# Fitting a nanobody to a Streptomyces HNH protein

A tryptophan, with its broad aromatic ring, sits in a loop near several cysteines and arginines in our target, a Streptomyces protein containing an HNH endonuclease signature motif. The binder is a nanobody. Every structure and outcome here is a computed prediction, and none comes from an assay.

Target sequence: MAGRSSPTRKRAEDILRQREDGSGREKTAVLRRALDEVGVPHLCDECGIGDTWRGRRLVLEIDHISGDRLDNRRENLRYLCPSCHSQTATFATRSAHTTRRKAQ

Starting nanobody: EVQLVESGGGLVQPGGSLRLSCAASGSLEDIMYTAWYRQAPGKGRELVAGINFLGRERYADSVKGRFTISRDNAKNTLYLQMNSLRPEDTAVYYCAFSVFDEETGELVEYWGQGTLVTVSS

The predicted pose of the binder on its target:
């Protein structure tokens, strides 16, 4: 039987680890896939809201609890809704603007 | 579309008080987070206080015990009561409403134009 993936596809156990200093951050999509593989529920760890808001899809954000974006160990990652995520001590301030992001 | 209008800024002596107001027009049904930020000259914009969709309040350490955020949903208005003001509180204060965008599943932030608070003897 061939290996379970091509050389370019990592399993969750190989993704959910501390990355070495000087390496780039892992892609969010890759982290999300790894968390899905290990069964992390799509719930905000602070308020408990799921991945819907008033019947529409709500994108949960991945938070590095320590603030160290290279520390991708499972215990350092959690899902937060955008509201709770913007209130963490490690959250970078969002860019300011006076217009809707999706204005036509 | 949400439009935000801040008021209540001004010049005040140290130890004084001001109450900032932010009136929002348009629909508030999808608001997940409302907050006050401030930006002092030569510095980045920083969170002062916020209220989330569950009504939980959060304050920057530098203002805890002196500032109180509140929201009047009937008037679509966010308030910041600032007591025991210090020269270090001098900044332009901005209100922000983070509104859910059903197309993307993310929040869109709306900002007011700012109101200047100057604390000087």
């Amino acid at each position: 039987m061939a290996g379970r993936s091509s050389p370019t596809r990592k399993r969750a156990e190989d993704i959910l680890r501390q990355r070495e200093d000087g390496s780039g951050r892992e892609k969010t999509a890759v982290l999300r896939r790894a968390l899905d593989e290990v069964g992390v529920p799509h719930l905000c760890d602070e308020c408990g809201i799921g991945d819907t808001w008033r019947g529409r899809r709500l994108v949960l954000e991945i938070d590095h609890i320590s603030g160290d974006r290279l520390d991708n160990r499972r215990e350092n990652l959690r899902y937060l809704c955008p509201s709770c995520h913007s209130q963490t001590a490690t959250f970078a301030t969002r860019s300011a603007h006076t217009t809707r992001r999706k204005a036509q | 579309e949400v439009q935000l209008v801040e008021s209540g800024g001004g010049l005040v002596q140290p130890g004084g008080s001001l109450r900032l107001s932010c009136a929002a027009s348009g629909s508030l049904e999808d608001i997940m987070y409302t907050a006050w930020y401030r930006q002092a000259p030569g510095k980045g914009r920083e969170l002062v206080a916020g209220i989330n969709f569950l009504g939980r309040e959060r304050y920057a350490d530098s203002v805890k015990g002196r500032f109180t955020i509140s929201r009047d949903n009937a008037k679509n208005t966010l308030y910041l009561q600032m007591n025991s003001l210090r020269p270090e509180d001098t900044a332009v204060y901005y209100c922000a409403f983070s509104v859910f965008d059903e197309e993307t599943g993310e929040l869109v932030e709306y900002w007011g134009q700012g109101t200047l608070v100057t604390v000087s003897s």

Residues are numbered sequentially along each chain, not by antibody convention. All mutations are in the binder, and each variant is made from and compared with the incumbent, the best design so far.

## 1. Y110F

Problem: Y110 lies in CDR3 of the starting design, which has no reliable pose and so no assignable contacts. Is the Y110F variant predicted to bind more strongly?

Solution: No, it appears comparable, and the start remains the incumbent. F110 only grazes target R100 and R101, so the lost hydroxyl seems to matter little.

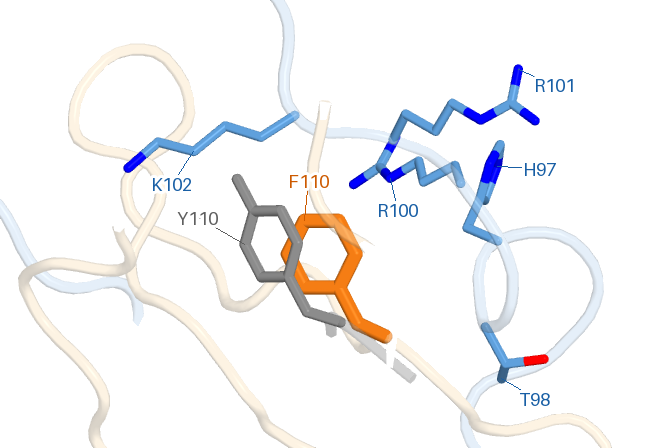
Y110F near target R100 and R101, with the old side chain gray, the new one orange and target residues blue. Dashes in these pictures mark polar contacts in a single prediction; a bond that most other predictions lack is treated as absent in the text.

## 2. E29Y and F100M

Problem: Neither E29 in CDR1 nor F100 in CDR3 has known partners. Are E29Y and F100M together favourable for predicted binding?

Solution: No, unfavourable. With an acid made aromatic and a ring made flexible, the binder still has no dependable pose, so contacts cannot explain the decline.

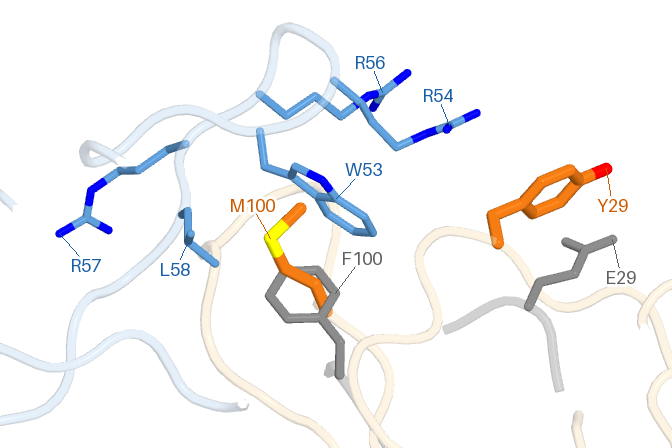
E29Y and F100M with target W53, R54, R56, R57 and L58.

## 3. T104D and E106V

Problem: T104D adds a negative charge to CDR3 and E106V removes one, at positions without established contacts. Does the pair improve modelled binding?

Solution: No, it gets worse. The binder's placement stays uncertain, and the cause is unknown.

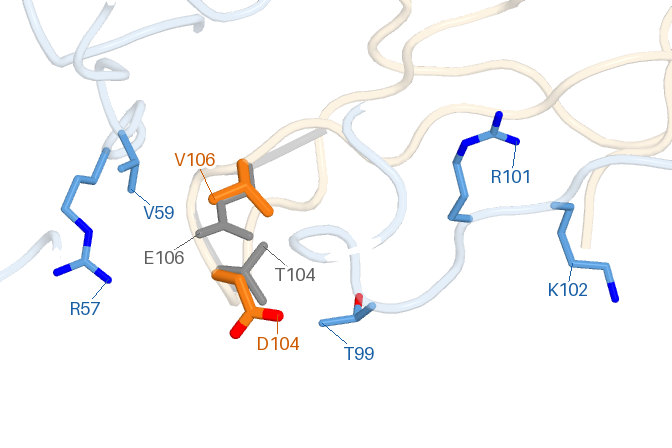
T104D and E106V with target R57, V59, T99, R101 and K102.

## 4. S98K and E109N

Problem: S98 and E109, both in CDR3, have no defined partners. Say whether S98K with E109N raises predicted binding.

Solution: It doesn't; it lowers it. Added positive charge might suit this arginine-rich target poorly, but without a trustworthy pose that is a guess.

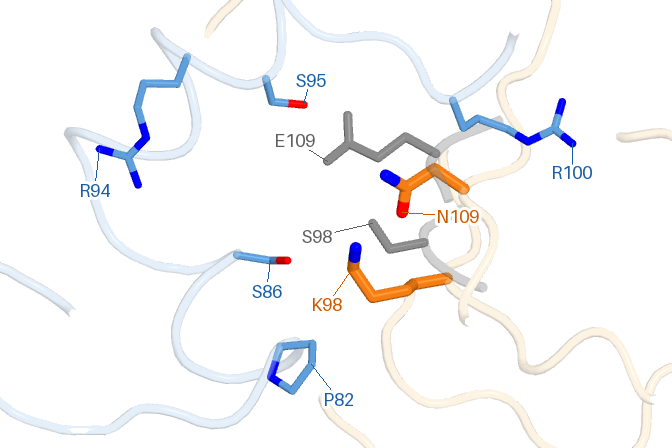
S98K and E109N with target P82, S86, R94, S95 and R100.

## 5. E102V

Problem: E102V replaces a CDR3 acid, whose contacts are unknown, with a small hydrophobic residue. Is this variant expected to bind worse than the incumbent?

Solution: Yes, worse. The glutamate may help attract the basic target, though no settled pose supports that idea.

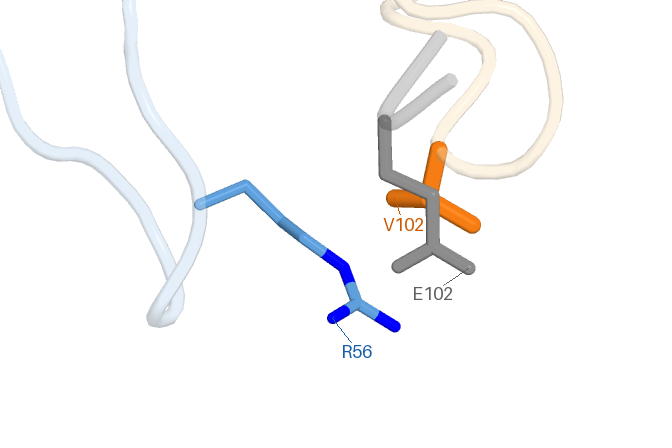
E102V with target R56.

## 6. D30N and R58I

Problem: D30 in CDR1 and R58 in CDR2 are charged residues with no assigned contacts. After D30N and R58I, how well is the binder predicted to bind?

Solution: Probably less well than before. The pose remains unresolved, and neither mutation can be singled out.

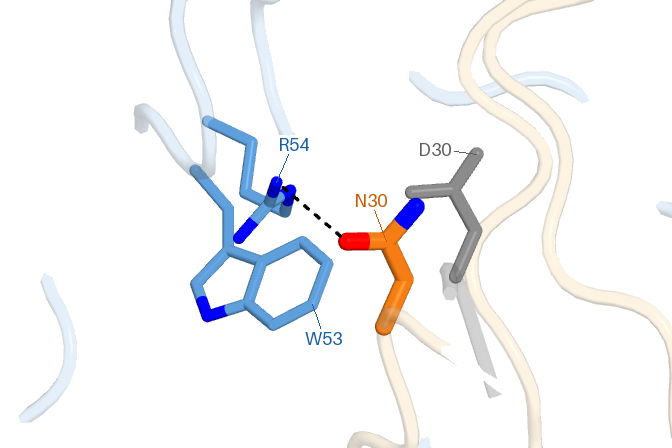
D30N with target W53 and R54.

## 7. S98M and F100Y

Problem: S98M lengthens one CDR3 side chain and F100Y adds a hydroxyl to another, where neither has known partners. Is this variant predicted to bind more strongly?

Solution: Yes, it appears to, and it becomes the incumbent. A defined pose emerges. Binder Y100 rests against target W53, L58 and P82 and hydrogen-bonds to the backbone of target R57 and V59, while M98 just brushes target S86. Tyrosine plausibly anchors the loop by combining a ring with a polar tip, although the two mutations share the credit.

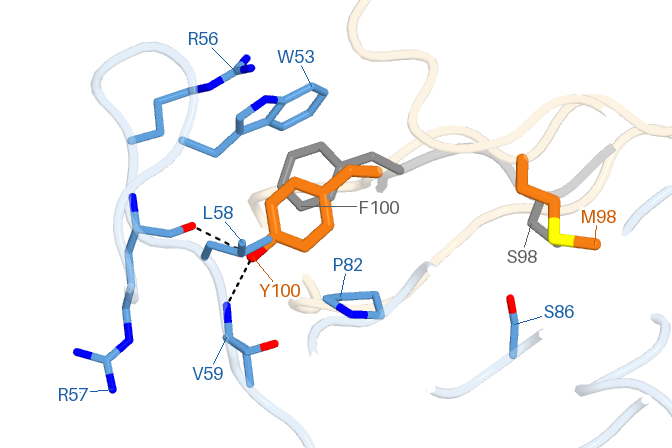
S98M and F100Y with target W53, R56, R57, L58, V59, P82 and S86.

## 8. G105Q

Problem: G105 in CDR3 lightly touches target V59, E61 and P82. Is G105Q a favourable change for modelled binding?

Solution: No, unfavourable, and the pose becomes uncertain again. Glutamine may crowd this close approach or alter the loop's shape.

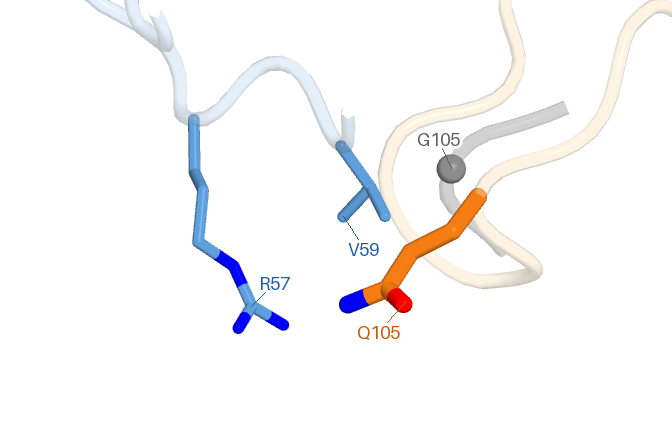
G105Q with target R57 and V59.

## 9. R58V

Problem: Binder R58 in CDR2 hydrogen-bonds to target Q87. Does R58V make predicted binding better?

Solution: No, it stays about the same, and the incumbent stands. V58 hardly reaches Q87, but the pose shifts and binder R56 settles against target C47, perhaps offsetting the lost bond.

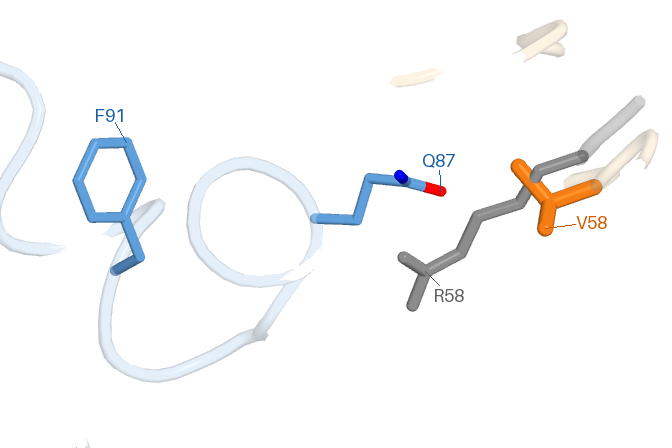
R58V with target Q87 and F91.

## 10. Y33F and R56H

Problem: Y33 in CDR1 lies against target Q87, and binder R56 in CDR2 skims target E46 and C47. Say whether Y33F with R56H raises computed binding.

Solution: It doesn't; binding is flat, and neither mutation is kept. F33 still meets Q87, suggesting that the hydroxyl is dispensable. H56 finds no lasting partner, and binder F53 loses target C81.

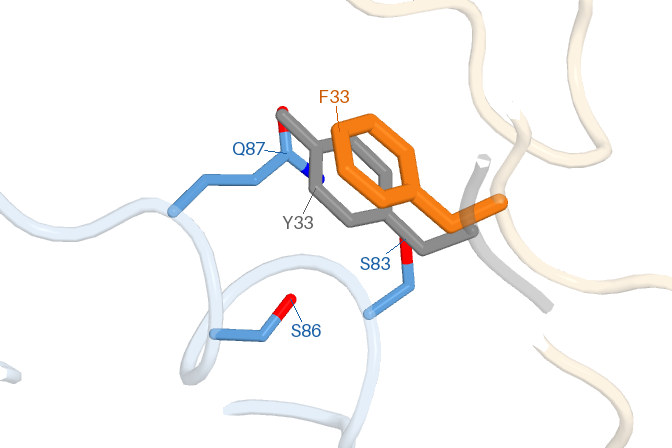
Y33F with target S83, S86 and Q87.

## 11. M32D and Y110K

Problem: M32 in CDR1 nestles among target W53, L58, P82 and S83, whereas Y110 in CDR3 has no consistent contact. With M32D and Y110K, is the variant predicted to bind worse than the incumbent?

Solution: Yes, far worse, and no reliable pose survives. Putting a carboxylate into a largely hydrophobic patch is the likelier cause, though Y110K may contribute.

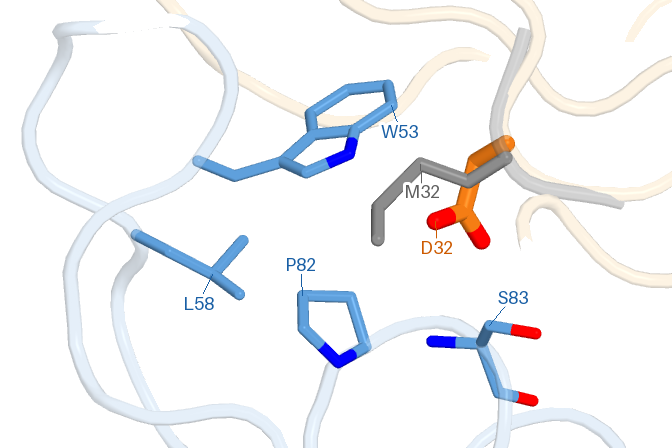
M32D, laid onto the earlier design's pose, with target W53, L58, P82 and S83.

## 12. Y100F and E109K

Problem: In CDR3, Y100 contacts target W53, L58 and P82 and hydrogen-bonds to the backbone of target R57 and V59, while E109 grazes target A96 and R101. After Y100F and E109K, how well is the binder expected to bind?

Solution: Probably less well than before. The pose shifts, leaving F100 against target W53 and R56 without the backbone bonds, and binder F53 loses target C81. K109 hydrogen-bonds to target S86, and binder Y33, Y37 and L47 gain contacts along the target's S83–Q87 stretch. These gains apparently fail to make up for the missing hydroxyl, the added positive charge, or both.

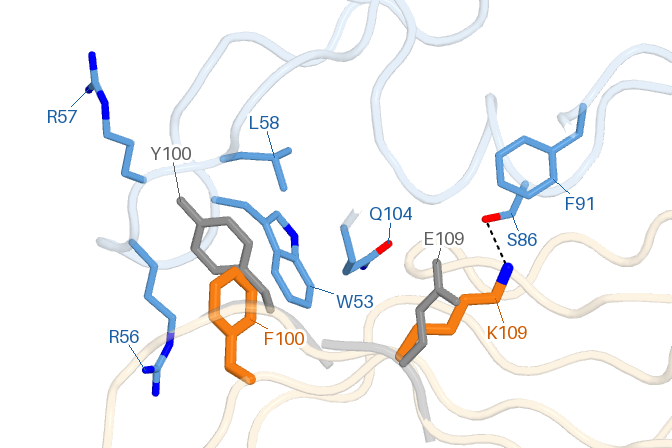
Y100F and E109K, with the old binder laid onto the new pose, near target W53, R56, R57, L58, S86 and F91.

## 13. M32S and Y33L

Problem: In CDR1, M32 contacts target W53, L58, P82 and S83, and Y33 leans on target Q87. Is the variant with M32S and Y33L predicted to bind more strongly?

Solution: No, it appears to bind far more weakly, and its placement is lost. Serine is probably too small and polar to fill methionine's space. Both variants that replace M32 fare badly, though each carries a second mutation.

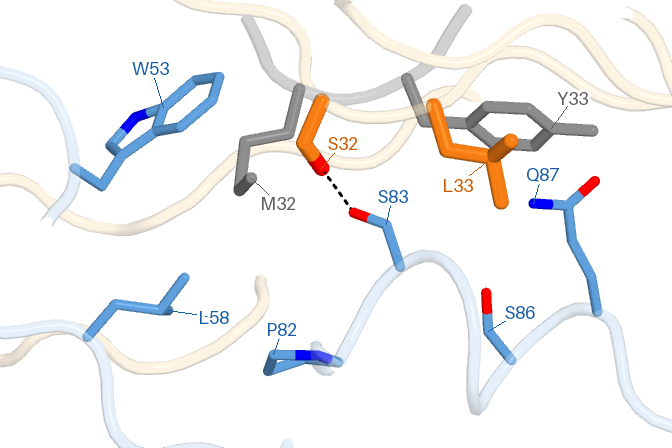
M32S and Y33L with target W53, L58, P82, S83, S86 and Q87.

## 14. F53Y and E109L

Problem: Binder F53 in CDR2 sits against target C47, I49, W53, C81 and S83, and E109 in CDR3 skims target A96 and R101. Are F53Y and E109L favourable for predicted binding?

Solution: Yes, favourable, and both enter the incumbent. In a shifted pose, binder Y53 keeps target C47, I49 and W53, while L109 meets target F91, a natural partner for leucine. Binder Y33 gains target S83 and S86, and binder D30 trades a salt bridge with target R56 for packing on target R54. Binder Y100 gives up target L58 and the V59 backbone bond. The new packing may outweigh these losses, but neither mutation is tested alone.

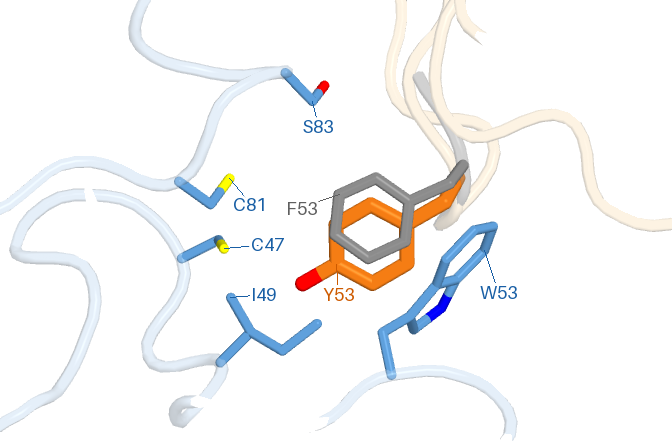
F53Y with target C47, I49, W53, C81 and S83.

## 15. Y33L

Problem: Y33 in CDR1 now rests on target S83, S86 and Q87. Does Y33L alone improve modelled binding?

Solution: Yes, it goes up, giving a new incumbent. L33 keeps S83 and Q87 and releases S86. The contacts do not explain the gain, though a smaller side chain may sit more easily against this helical stretch. The result also points to M32S as the problem in variant 13, with the caveat that the background has changed.

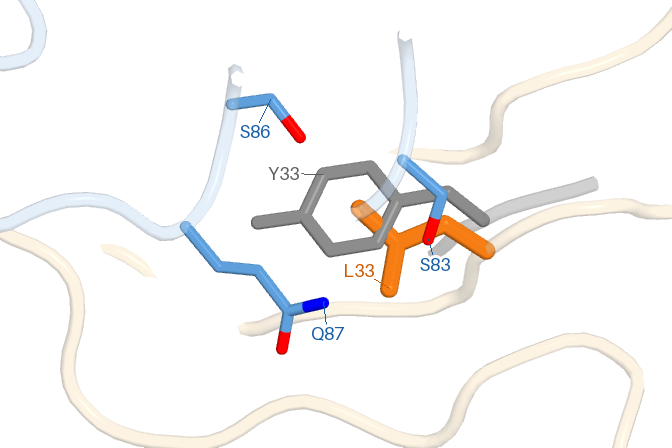
Y33L with target S83, S86 and Q87.

## 16. G105D and L107F

Problem: In CDR3, G105 now has no persistent contact, and L107 rests on target P82. Say whether G105D with L107F raises predicted binding.

Solution: It doesn't; binding is about level, and the incumbent stays. D105 forms a salt bridge and a backbone hydrogen bond with target R57, so this position can accept a side chain in this setting. F107 lies against target W53, R56 and L58, and binder V108 gains target R100. However, binder Y100 loses target W53, suggesting that the new ring displaces a useful contact.

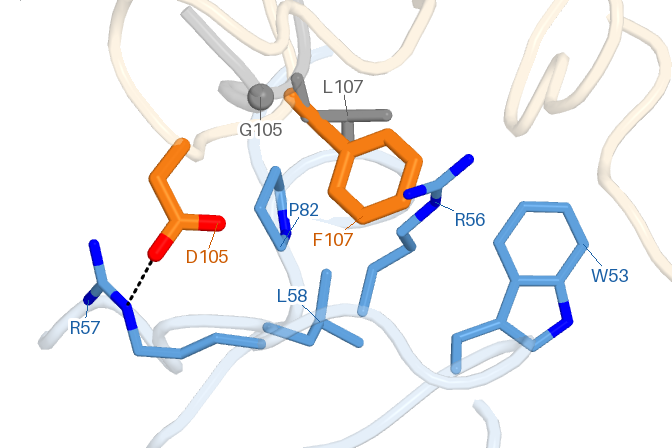
G105D and L107F with target W53, R56, R57, L58 and P82.

## What this target wants

The best design is variant 15, carrying Y33L, F53Y, S98M, F100Y and E109L. It is predicted to bind far better than the start, with moderate confidence in the interface.

Final nanobody: EVQLVESGGGLVQPGGSLRLSCAASGSLEDIMLTAWYRQAPGKGRELVAGINYLGRERYADSVKGRFTISRDNAKNTLYLQMNSLRPEDTAVYYCAFMVYDEETGELVLYWGQGTLVTVSS

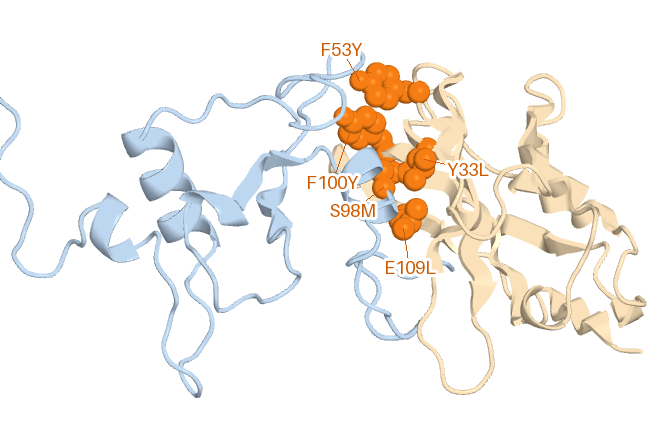
The final complex, with the target pale blue, the binder pale orange and side chains that differ from the start as orange spheres.

The predictions favor surrounding target W53 with hydrophobic and aromatic side chains. Binder M32 supplies a long nonpolar chain that also reaches target L58, C81 and S83. Binder Y53 extends the packing to target C47 and I49, and binder Y100 pairs ring contact with a hydrogen bond to the backbone of target R57.

Along the target's P82–Q87 helical stretch, they favor aliphatic residues: binder L33, M98, L107 and framework L47. Framework Y37 hydrogen-bonds to the backbone of target S86 and packs against target F91, while L109, though retained, is not among the final contacts. Binder D30 and R58 form salt bridges with target R54 and E46 respectively, although valine is tolerated at position 58 in an earlier design.

The predictions argue against small polar or charged residues at binder position 32 and against giving up tyrosine at 100, though both lessons rest on paired mutations. They also disfavor glutamine at 105, valine at 102 and the variants that add lysine to CDR3. Extra contacts offer no expected gain when they merely displace those already made with target W53.